# A helical minibinder meets an XRE-family regulator

Our target is the helix-turn-helix protein of an XRE-family DNA-binding transcriptional regulator from Anaerocolumna: MENRVKHLRKVLNLSQKDFGDVLGLRPNTISSIETGKNTLTEQNIKMICGAFQINENWLRNGTGEMYRKPPEIDELTRVVNEIVKSEDVFAKRFLIAYWNLSKENRTVISDFIDKLANNK

Our starting design is a two-helix minibinder of 71 residues: NDDDEIEEEREEIIKRIKERYFIDKFKLLLIALDALRNANSEEDAREILKEYRKKTKKLKKQFKKIIKKIQ

Modelled complex:
């Protein structure tokens, strides 16, 4: 486990300080984990894997791929299906319009909503 | 060689972080739009937008913190 934590940090080209800053941990804590003086808590494992999209089994045991799988296509399919099944015509039209936009234009819509949220 | 493998690992991690950020941002947008559709007053709508801003600001801050350090 400690070797894989150090490998991850080196892959990311991060100092112990910067790695700790992302995780909310002090550099001394990172050093202790990497040298095997301290064991990772369950919370720390989840924070590392969540922040950097790492497979927990790989971090714990070295089994499987290093990378967490992309967000499941089933989750996206489920959300889309829920909108399609709803009686909400606006949600359906918004989904279709949003998906037909270019990536650049999708960003414009997101920025527009952000501006509305910030206007008084 | 080892340098090439490390760079490939790093690029894959960056890709996965960006993908997660996009998905999370899109989910927050959909939640806010659904809540606004059901709002019963201007005060309700203002509160919904306040929560949306708070959550998107937090998400963006976390994402930028990570990406800035590894890119």
């Amino acid at each position: 486990m400690e070797n894989r934590v150090k490998h991850l940090r080196k892959v990311l080209n991060l100092s112990q300080k910067d790695f700790g800053d992302v995780l909310g941990l002090r550099p001394n804590t990172i050093s202790s984990i990497e040298t095997g003086k301290n064991t990772l808590t369950e919370q720390n494992i989840k924070m590392i894997c969540g922040a950097f999209q790492i497979n927990e089994n790989w971090l714990r045991n070295g089994t499987g791929e290093m990378y967490r799988k992309p967000p499941e296509i089933d989750e996206l399919t489920r959300v889309v299906n829920e909108i399609v099944k709803s009686e909400d015509v606006f949600a359906k039209r918004f989904l279709i319009a949003y998906w037909n936009l270019s990536k650049e234009n999708r960003t414009v819509i997101s920025d527009f909503i952000d501006k509305l949220a910030n206007n008084k | 060689n080892d340098d090439d493998e490390i760079e490939e690992e790093r690029e894959e991690i960056i890709k996965r972080i960006k993908e997660r950020y996009f998905i999370d941002k899109f989910k927050l947008l959909l939640i806010a739009l659904d809540a606004l559709r059901n709002a019963n007053s201007e005060e309700d709508a203002r509160e919904i937008l306040k929560e949306y801003r708070k959550k998107t600001k937090k998400l963006k801050k976390q994402f930028k913190k990570i990406i800035k350090k590894i890119q």

The site is a long one. At one end, the target offers Val11, Leu12 and Phe52, with acidic Asp18 and Asp21 nearby. The site continues along the loop carrying Tyr67 to the target's later helices, with Phe94, Tyr98 and Ile113. Every structure and binding effect we discuss is a computed best guess, and none has been measured. In each trial, we mutate the running best and compare the variant with it.

## Around the target's Phe52 and Tyr67

In the first trial, p.Ile13Ala/p.Arg53Met/p.Lys69Ala gives the binder a predicted affinity that is compromised. The variant has no dependable pose, so we can only ask what is removed. Binder Ile13 nestles among the target's Leu12, Phe52, Ile54 and Tyr67, a space alanine could hardly fill. Binder Arg53 hydrogen-bonds to target Asn118, and binder Lys69 forms salt bridges with target Asp18 and Asp21. Any of these losses could matter.

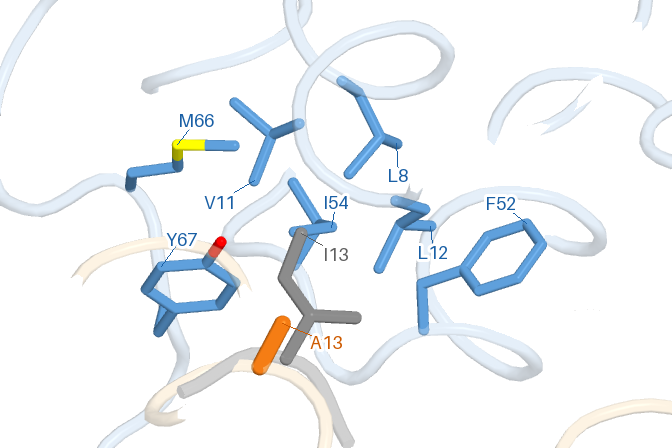
Binder p.Ile13Ala near target Leu12, Phe52, Ile54 and Tyr67, with the old side chain gray, the new one orange and target residues blue. The close-ups each come from a single predicted structure, whose polar contacts are dashed; the description keeps to bonds found in a majority of the models.

Probably, p.Ala32Met/p.Lys69Leu leaves the binder holding the target about as tightly, going by the prediction. Binder position 32 makes no lasting contact either way. Leu69 still touches target Asp18 but gives up the salt bridges, which may be worth little when water competes for the charges. We keep the starting design.

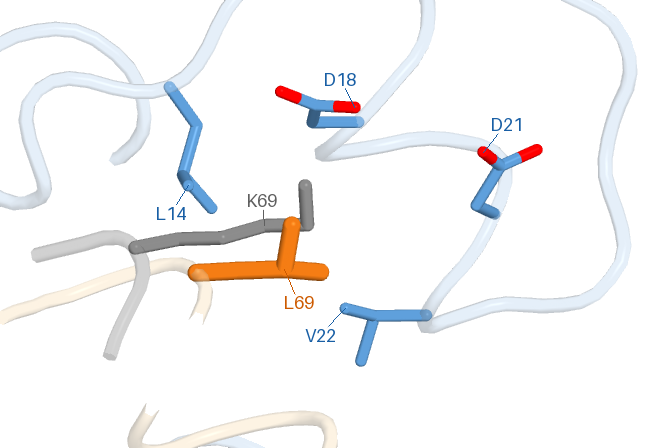
Binder p.Lys69Leu beside target Asp18, Asp21 and Val22.

Next, p.Arg16Asp/p.Glu19Gln/p.Ile23Leu is a predicted loss for binding. Again, no pose can be trusted. Binder Arg16 lies along target Gln53, Tyr67 and Pro70 and hydrogen-bonds to the backbone of target Arg68, a role a short acid is unlikely to fill. That makes it a suspect, although binder Glu19, grazing target Pro70, and Ile23, touching target Pro71, change too.

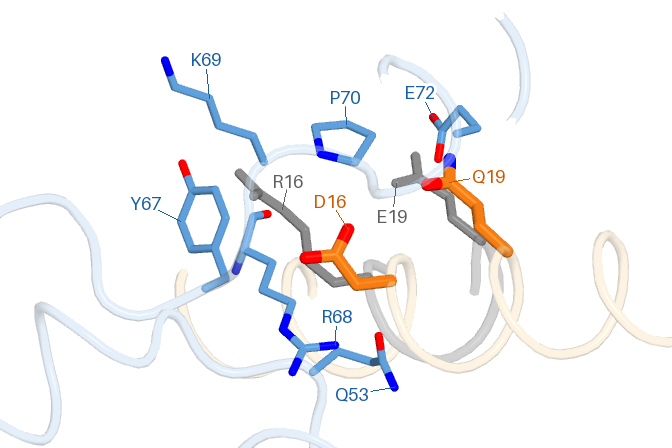
Binder p.Arg16Asp/p.Glu19Gln beside the target's Gln53 and its Tyr67 to Pro70 stretch.

The computed effect of p.Arg20Gln on binding, judged against the running best, is neutral. The binder's shorter glutamine still reaches target Gln53 but lets go of Pro71. Neither that extra reach nor the charge seems essential here.

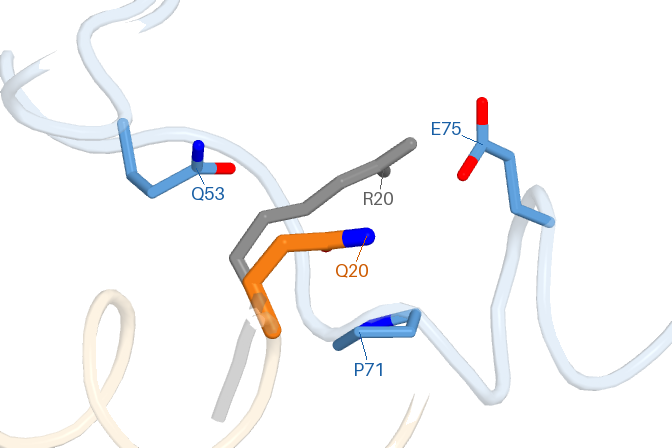
Binder p.Arg20Gln with target Gln53, Pro71 and Glu75.

For this binder, p.Ile66Val is predicted to be binding-neutral. Isoleucine, on the binder's second helix, touches target Val22, Ala51 and Phe52, while valine retains only Phe52. A smaller hydrophobic side chain apparently suffices.

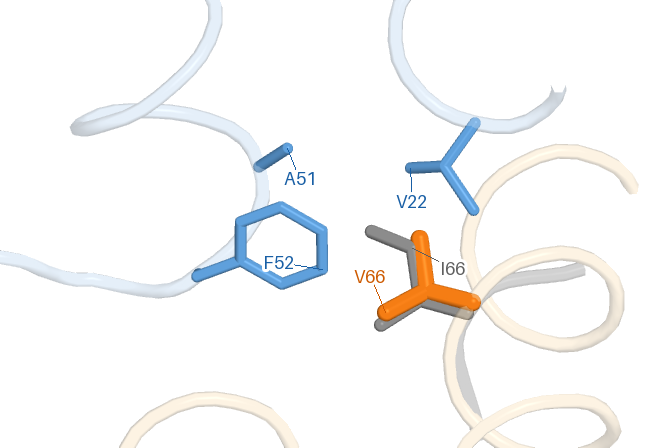
Binder p.Ile66Val with target Val22, Ala51 and Phe52.

Computed binding places p.Glu19Asp level with the running best. The binder's glutamate only brushes target Pro70, and the aspartate sits near the like charge of target Glu72 at no evident cost. This looks like a peripheral position. The starting design is still our running best.

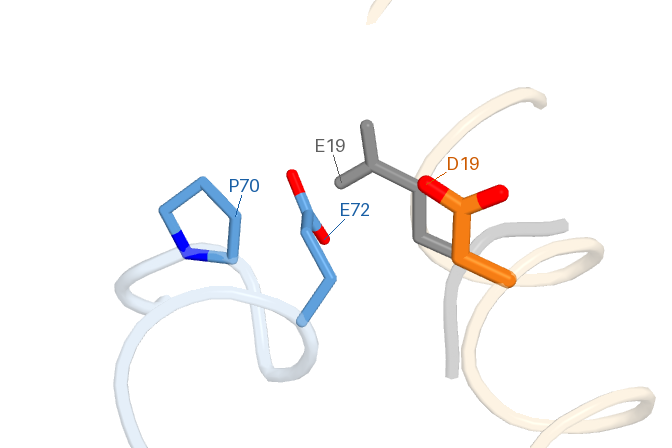
Binder p.Glu19Asp near target Pro70 and Glu72.

## The target's Ala91 and Val11 surfaces

Introduced into the binder, p.Asp34Leu/p.Lys69Leu gives a modelled affinity that is improved. Binder Asp34 sits close to another acid, target Asp88. Leucine removes that repulsion and settles against target Ile83 and Ala91, while binder Leu30 also meets Ile83. Leu69 again touches only target Asp18. Since it appeared in a neutral pair earlier, we can infer that position 34 is the likelier source of the gain. Both mutations go forward.

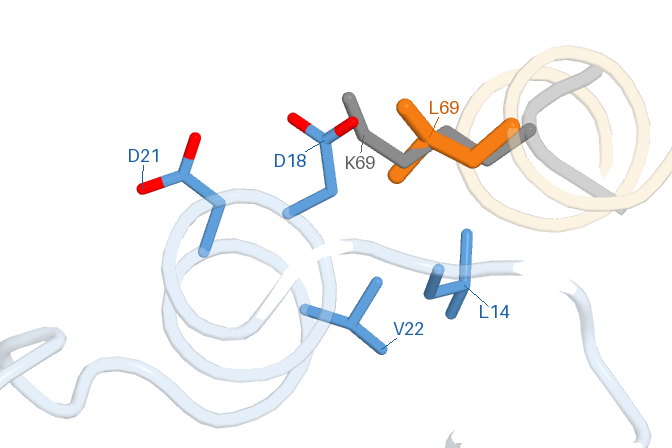
Binder p.Lys69Leu with target Leu14, Asp18, Asp21 and Val22.

Probably, p.Glu9Met/p.Phe26Leu leaves the binder gripping the target more tightly, the prediction says. Binder Met9 gives up glutamate's hydrogen bond to target His7 but stays against Val11, a natural partner for a nonpolar chain. Binder Leu26 keeps target Tyr98 and loses Leu76 and Leu95. With contacts only disappearing, they do not explain the gain, and we cannot divide the credit. The pair joins the running best.

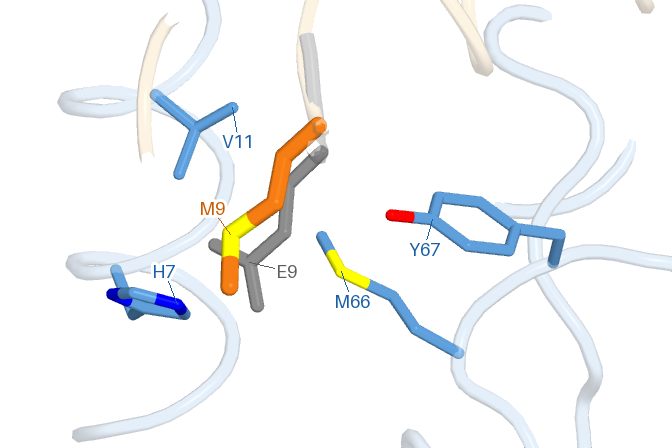
Binder p.Glu9Met with target His7, Val11, Met66 and Tyr67.

Then p.Arg16Ile/p.Phe22Tyr/p.Leu34Val is, by prediction, a loss for binding. Binder Ile16 keeps arginine's neighbours but cannot make its hydrogen bond to the target backbone. Binder Val34 still touches target Ala91, and binder position 22 stays out of steady contact. The missing hydrogen bond would also fit our aspartate trial at position 16, but valine's smaller size, or binder Ile13 slipping off target Phe52, could contribute.

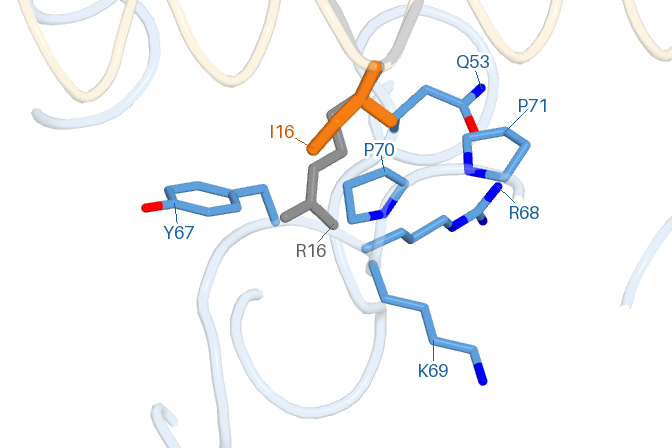
Binder p.Arg16Ile with target Gln53, Tyr67, Arg68 and Pro70.

The predicted effect of p.Ile6Glu/p.Leu34Arg/p.Ile66Phe on binding is a large reduction. No reliable pose emerges. In the running best, binder Ile6 rests on target Val11, Leu34 on Ala91, and Ile66 on Val22 and Phe52. Putting charges on nonpolar surfaces is plausibly costly, and a ring at position 66 may crowd its neighbours, but the trial cannot separate these causes.

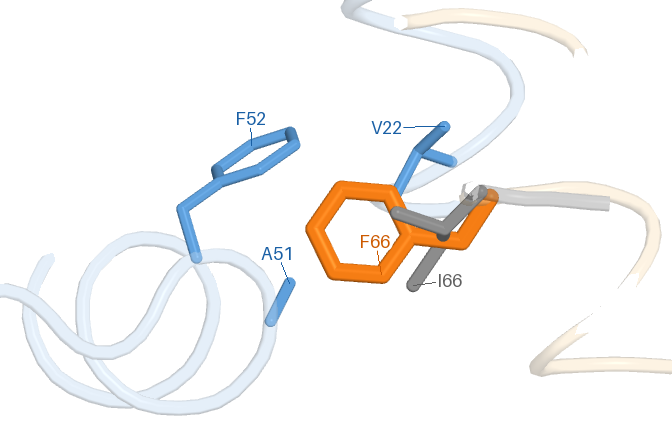
Binder p.Ile66Phe, laid onto the earlier design's pose, with target Val22, Ala51 and Phe52.

## The polar edges

For this binder, p.Arg53Thr is expected to be binding-neutral. Arginine, on the second helix, touches Ala117 and Asn118 near the target's C-terminus, and threonine keeps only Ala117. The long, charged side chain seems dispensable, though we have no gain to carry forward.

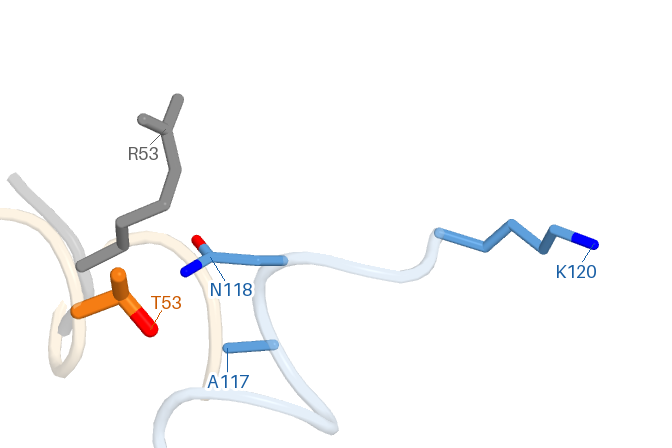
Binder p.Arg53Thr with target Ala117, Asn118 and Lys120.

Computed binding places p.Arg20Thr/p.Arg53Leu far below the running best. The variant finds no convincing pose. Binder Arg20 by now has a salt bridge to target Glu75, besides touching Gln53 and Pro71, and binder Arg53 lies against target Ala117 and Asn118. Yet each arginine has been replaced alone without predicted harm. These particular replacements, or their combination, may be responsible; the old contacts do not settle it.

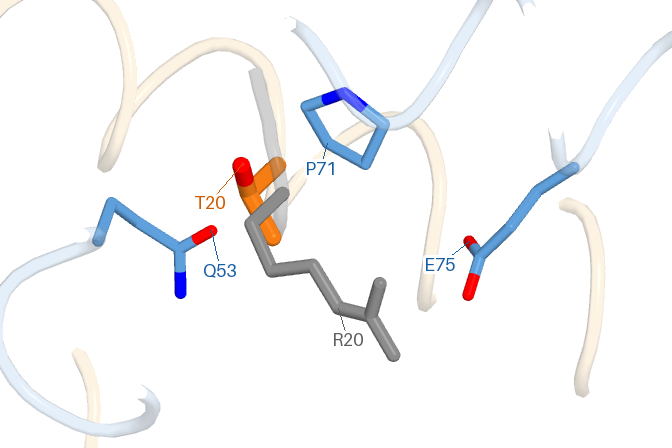
Binder p.Arg20Thr, laid onto the earlier design's pose, with target Gln53, Pro71 and Glu75.

Introduced into the binder, p.Leu69Arg gives a predicted affinity that is conserved. Arginine restores the salt bridges to target Asp18 and Asp21 and touches Val22. Notice that this attractive charge pairing brings no clear benefit, which fits our earlier inference that water blunts it. Leu69 stays.

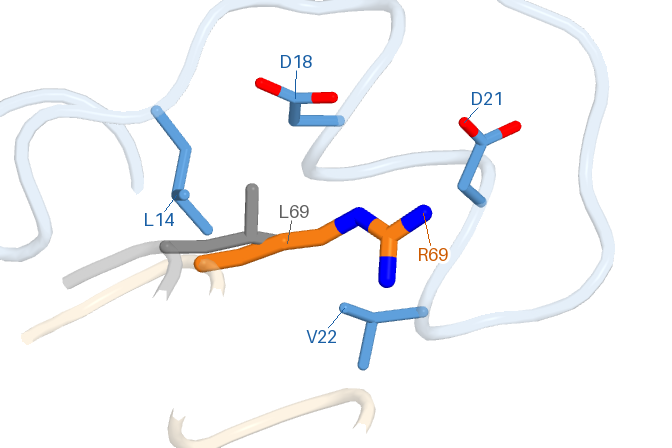
Binder p.Leu69Arg with target Asp18, Asp21 and Val22.

## The middle of the binder's first helix and its flanks

Probably, p.Ile17Val/p.Lys27Tyr/p.Gln62Arg leaves the binder holding the target more tightly, as modelled. Binder Val17 keeps the contact with target Phe52. Binder Lys27 sits near the like charge of target Arg78, whereas tyrosine lies against target Val79. Binder Arg62 just skims target Val22 and Ala51, where glutamine had no steady contact. Trading repulsion for a nonpolar contact is an appealing explanation, but no variant isolates it. All three mutations go forward.

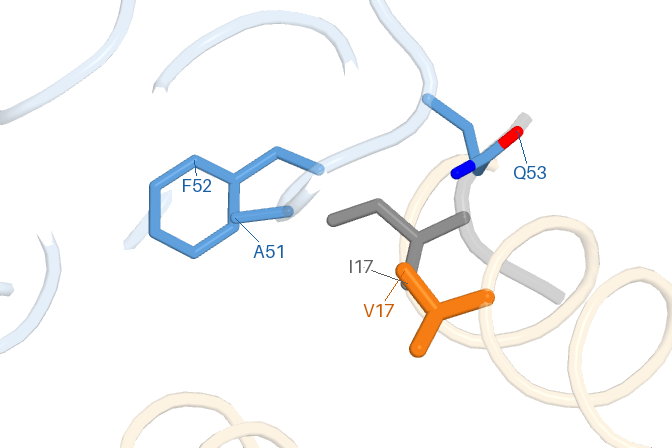
Binder p.Ile17Val with target Ala51, Phe52 and Gln53.

Now p.Met9Glu/p.Leu26Phe is a computed loss for binding. This reverses an earlier pair: binder Glu9 regains its hydrogen bond to target His7, and binder Phe26 reaches target Leu76 as well as Tyr98. So the preference for Met9 with Leu26 holds in a second background, and added contacts again prove a poor guide. We still cannot say which position matters more.

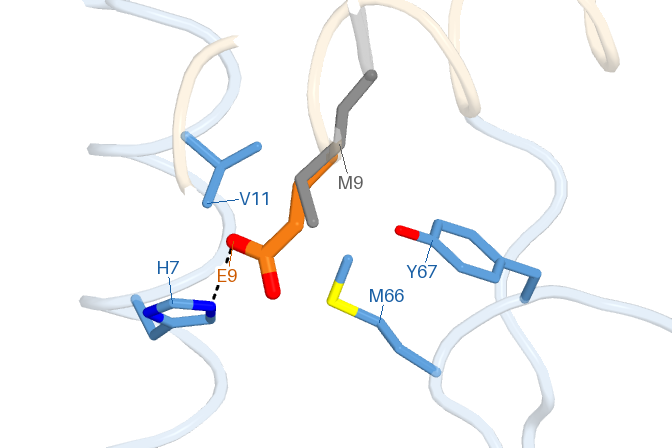
Binder p.Met9Glu with target His7, Val11, Met66 and Tyr67.

The modelled effect of p.Leu29Ile on binding, judged against the running best, is an improvement. Binder Leu29 touches target Ile113, and isoleucine adds Phe94 and Ser110. Nearby, binder Ile23 gains target Trp99, Leu26 gains Leu95, and Tyr27 gains Leu76, although binder Arg20 loses its salt bridge. This mutation stands alone, so it earns the credit. The two side chains are isomers, which suggests that branching closer to the backbone seats the helix better. We keep it.

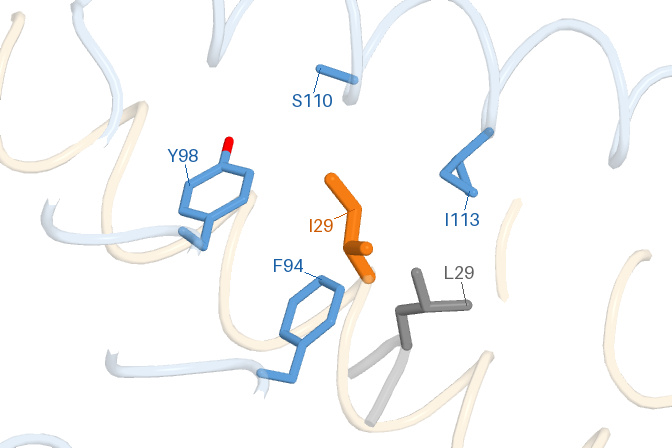
Binder p.Leu29Ile with target Phe94, Tyr98, Ser110 and Ile113.

For this binder, p.Ile6Tyr/p.Lys25Met/p.Leu34Asp is predicted to hinder binding. Binder Tyr6 keeps target Val11, reaches Lys10 and hydrogen-bonds to His7. But binder Met25 loses lysine's hydrogen bond to target Ser110 and salt bridge to Asp114, and binder Asp34 abandons leucine's place against target Val84, Phe90 and Ala91. The new contacts from the previous trial at binder positions 23, 26 and 27 also vanish. These losses presumably outweigh anything tyrosine adds.

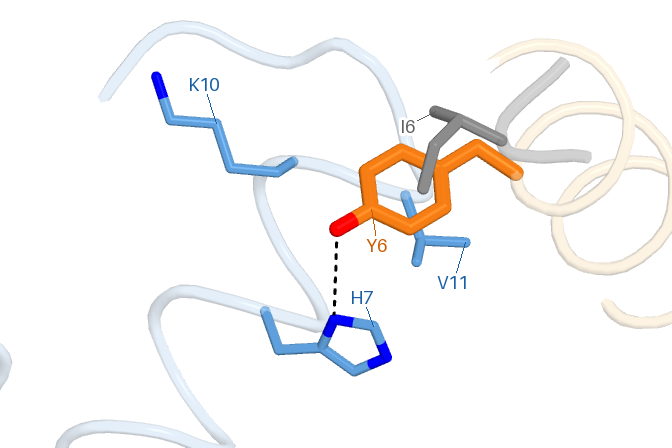
Binder p.Ile6Tyr with target His7, Lys10 and Val11.

## The whole interface

Our best design is the one reached with p.Leu29Ile. It carries p.Glu9Met/p.Ile17Val/p.Phe26Leu/p.Lys27Tyr/p.Leu29Ile/p.Asp34Leu/p.Gln62Arg/p.Lys69Leu. Its predicted binding is far better than the starting design's, and its interface is modelled with confidence.

Here is its sequence: NDDDEIEEMREEIIKRVKERYFIDKLYLILIALLALRNANSEEDAREILKEYRKKTKKLKKRFKKIIKLIQ

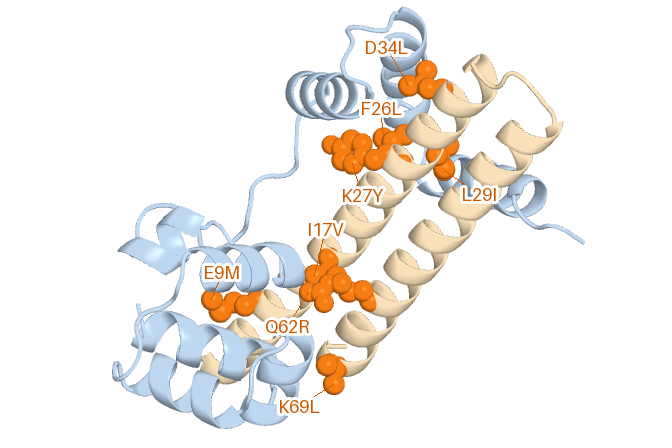
The final complex, with the target pale blue, the binder pale orange and side chains that differ from the start as orange spheres.

So what does this target want? The predictions favor a largely hydrophobic face on the binder's first helix. Binder Leu26, Tyr27, Ile29, Leu30 and Leu34 cover the target's later helices, with isoleucine preferred over leucine at 29, against target Phe94 and Ile113. At 34, leucine appears to suit target Val84, Phe90 and Ala91; every move away from it fares worse, though always alongside other mutations.

Toward the other end, the favored design has binder Ile6 and Met9 on target Val11, and binder Ile13, Val17 and Ile66 around target Phe52, with valine also acceptable at 66. Among the binder's polar residues, Arg16, bonded to the target backbone, and Lys25, paired with target Asp114, look worth keeping, though neither is tested alone. Binder position 69 accepts lysine, leucine or arginine, and 19 takes either acid.

The predictions argue against charges on the nonpolar patches, like charges facing target Asp88 or Arg78, and replacing the binder's Arg20 and Arg53 together with threonine and leucine. Overall, they favor well-fitted nonpolar side chains over extra salt bridges at the edge.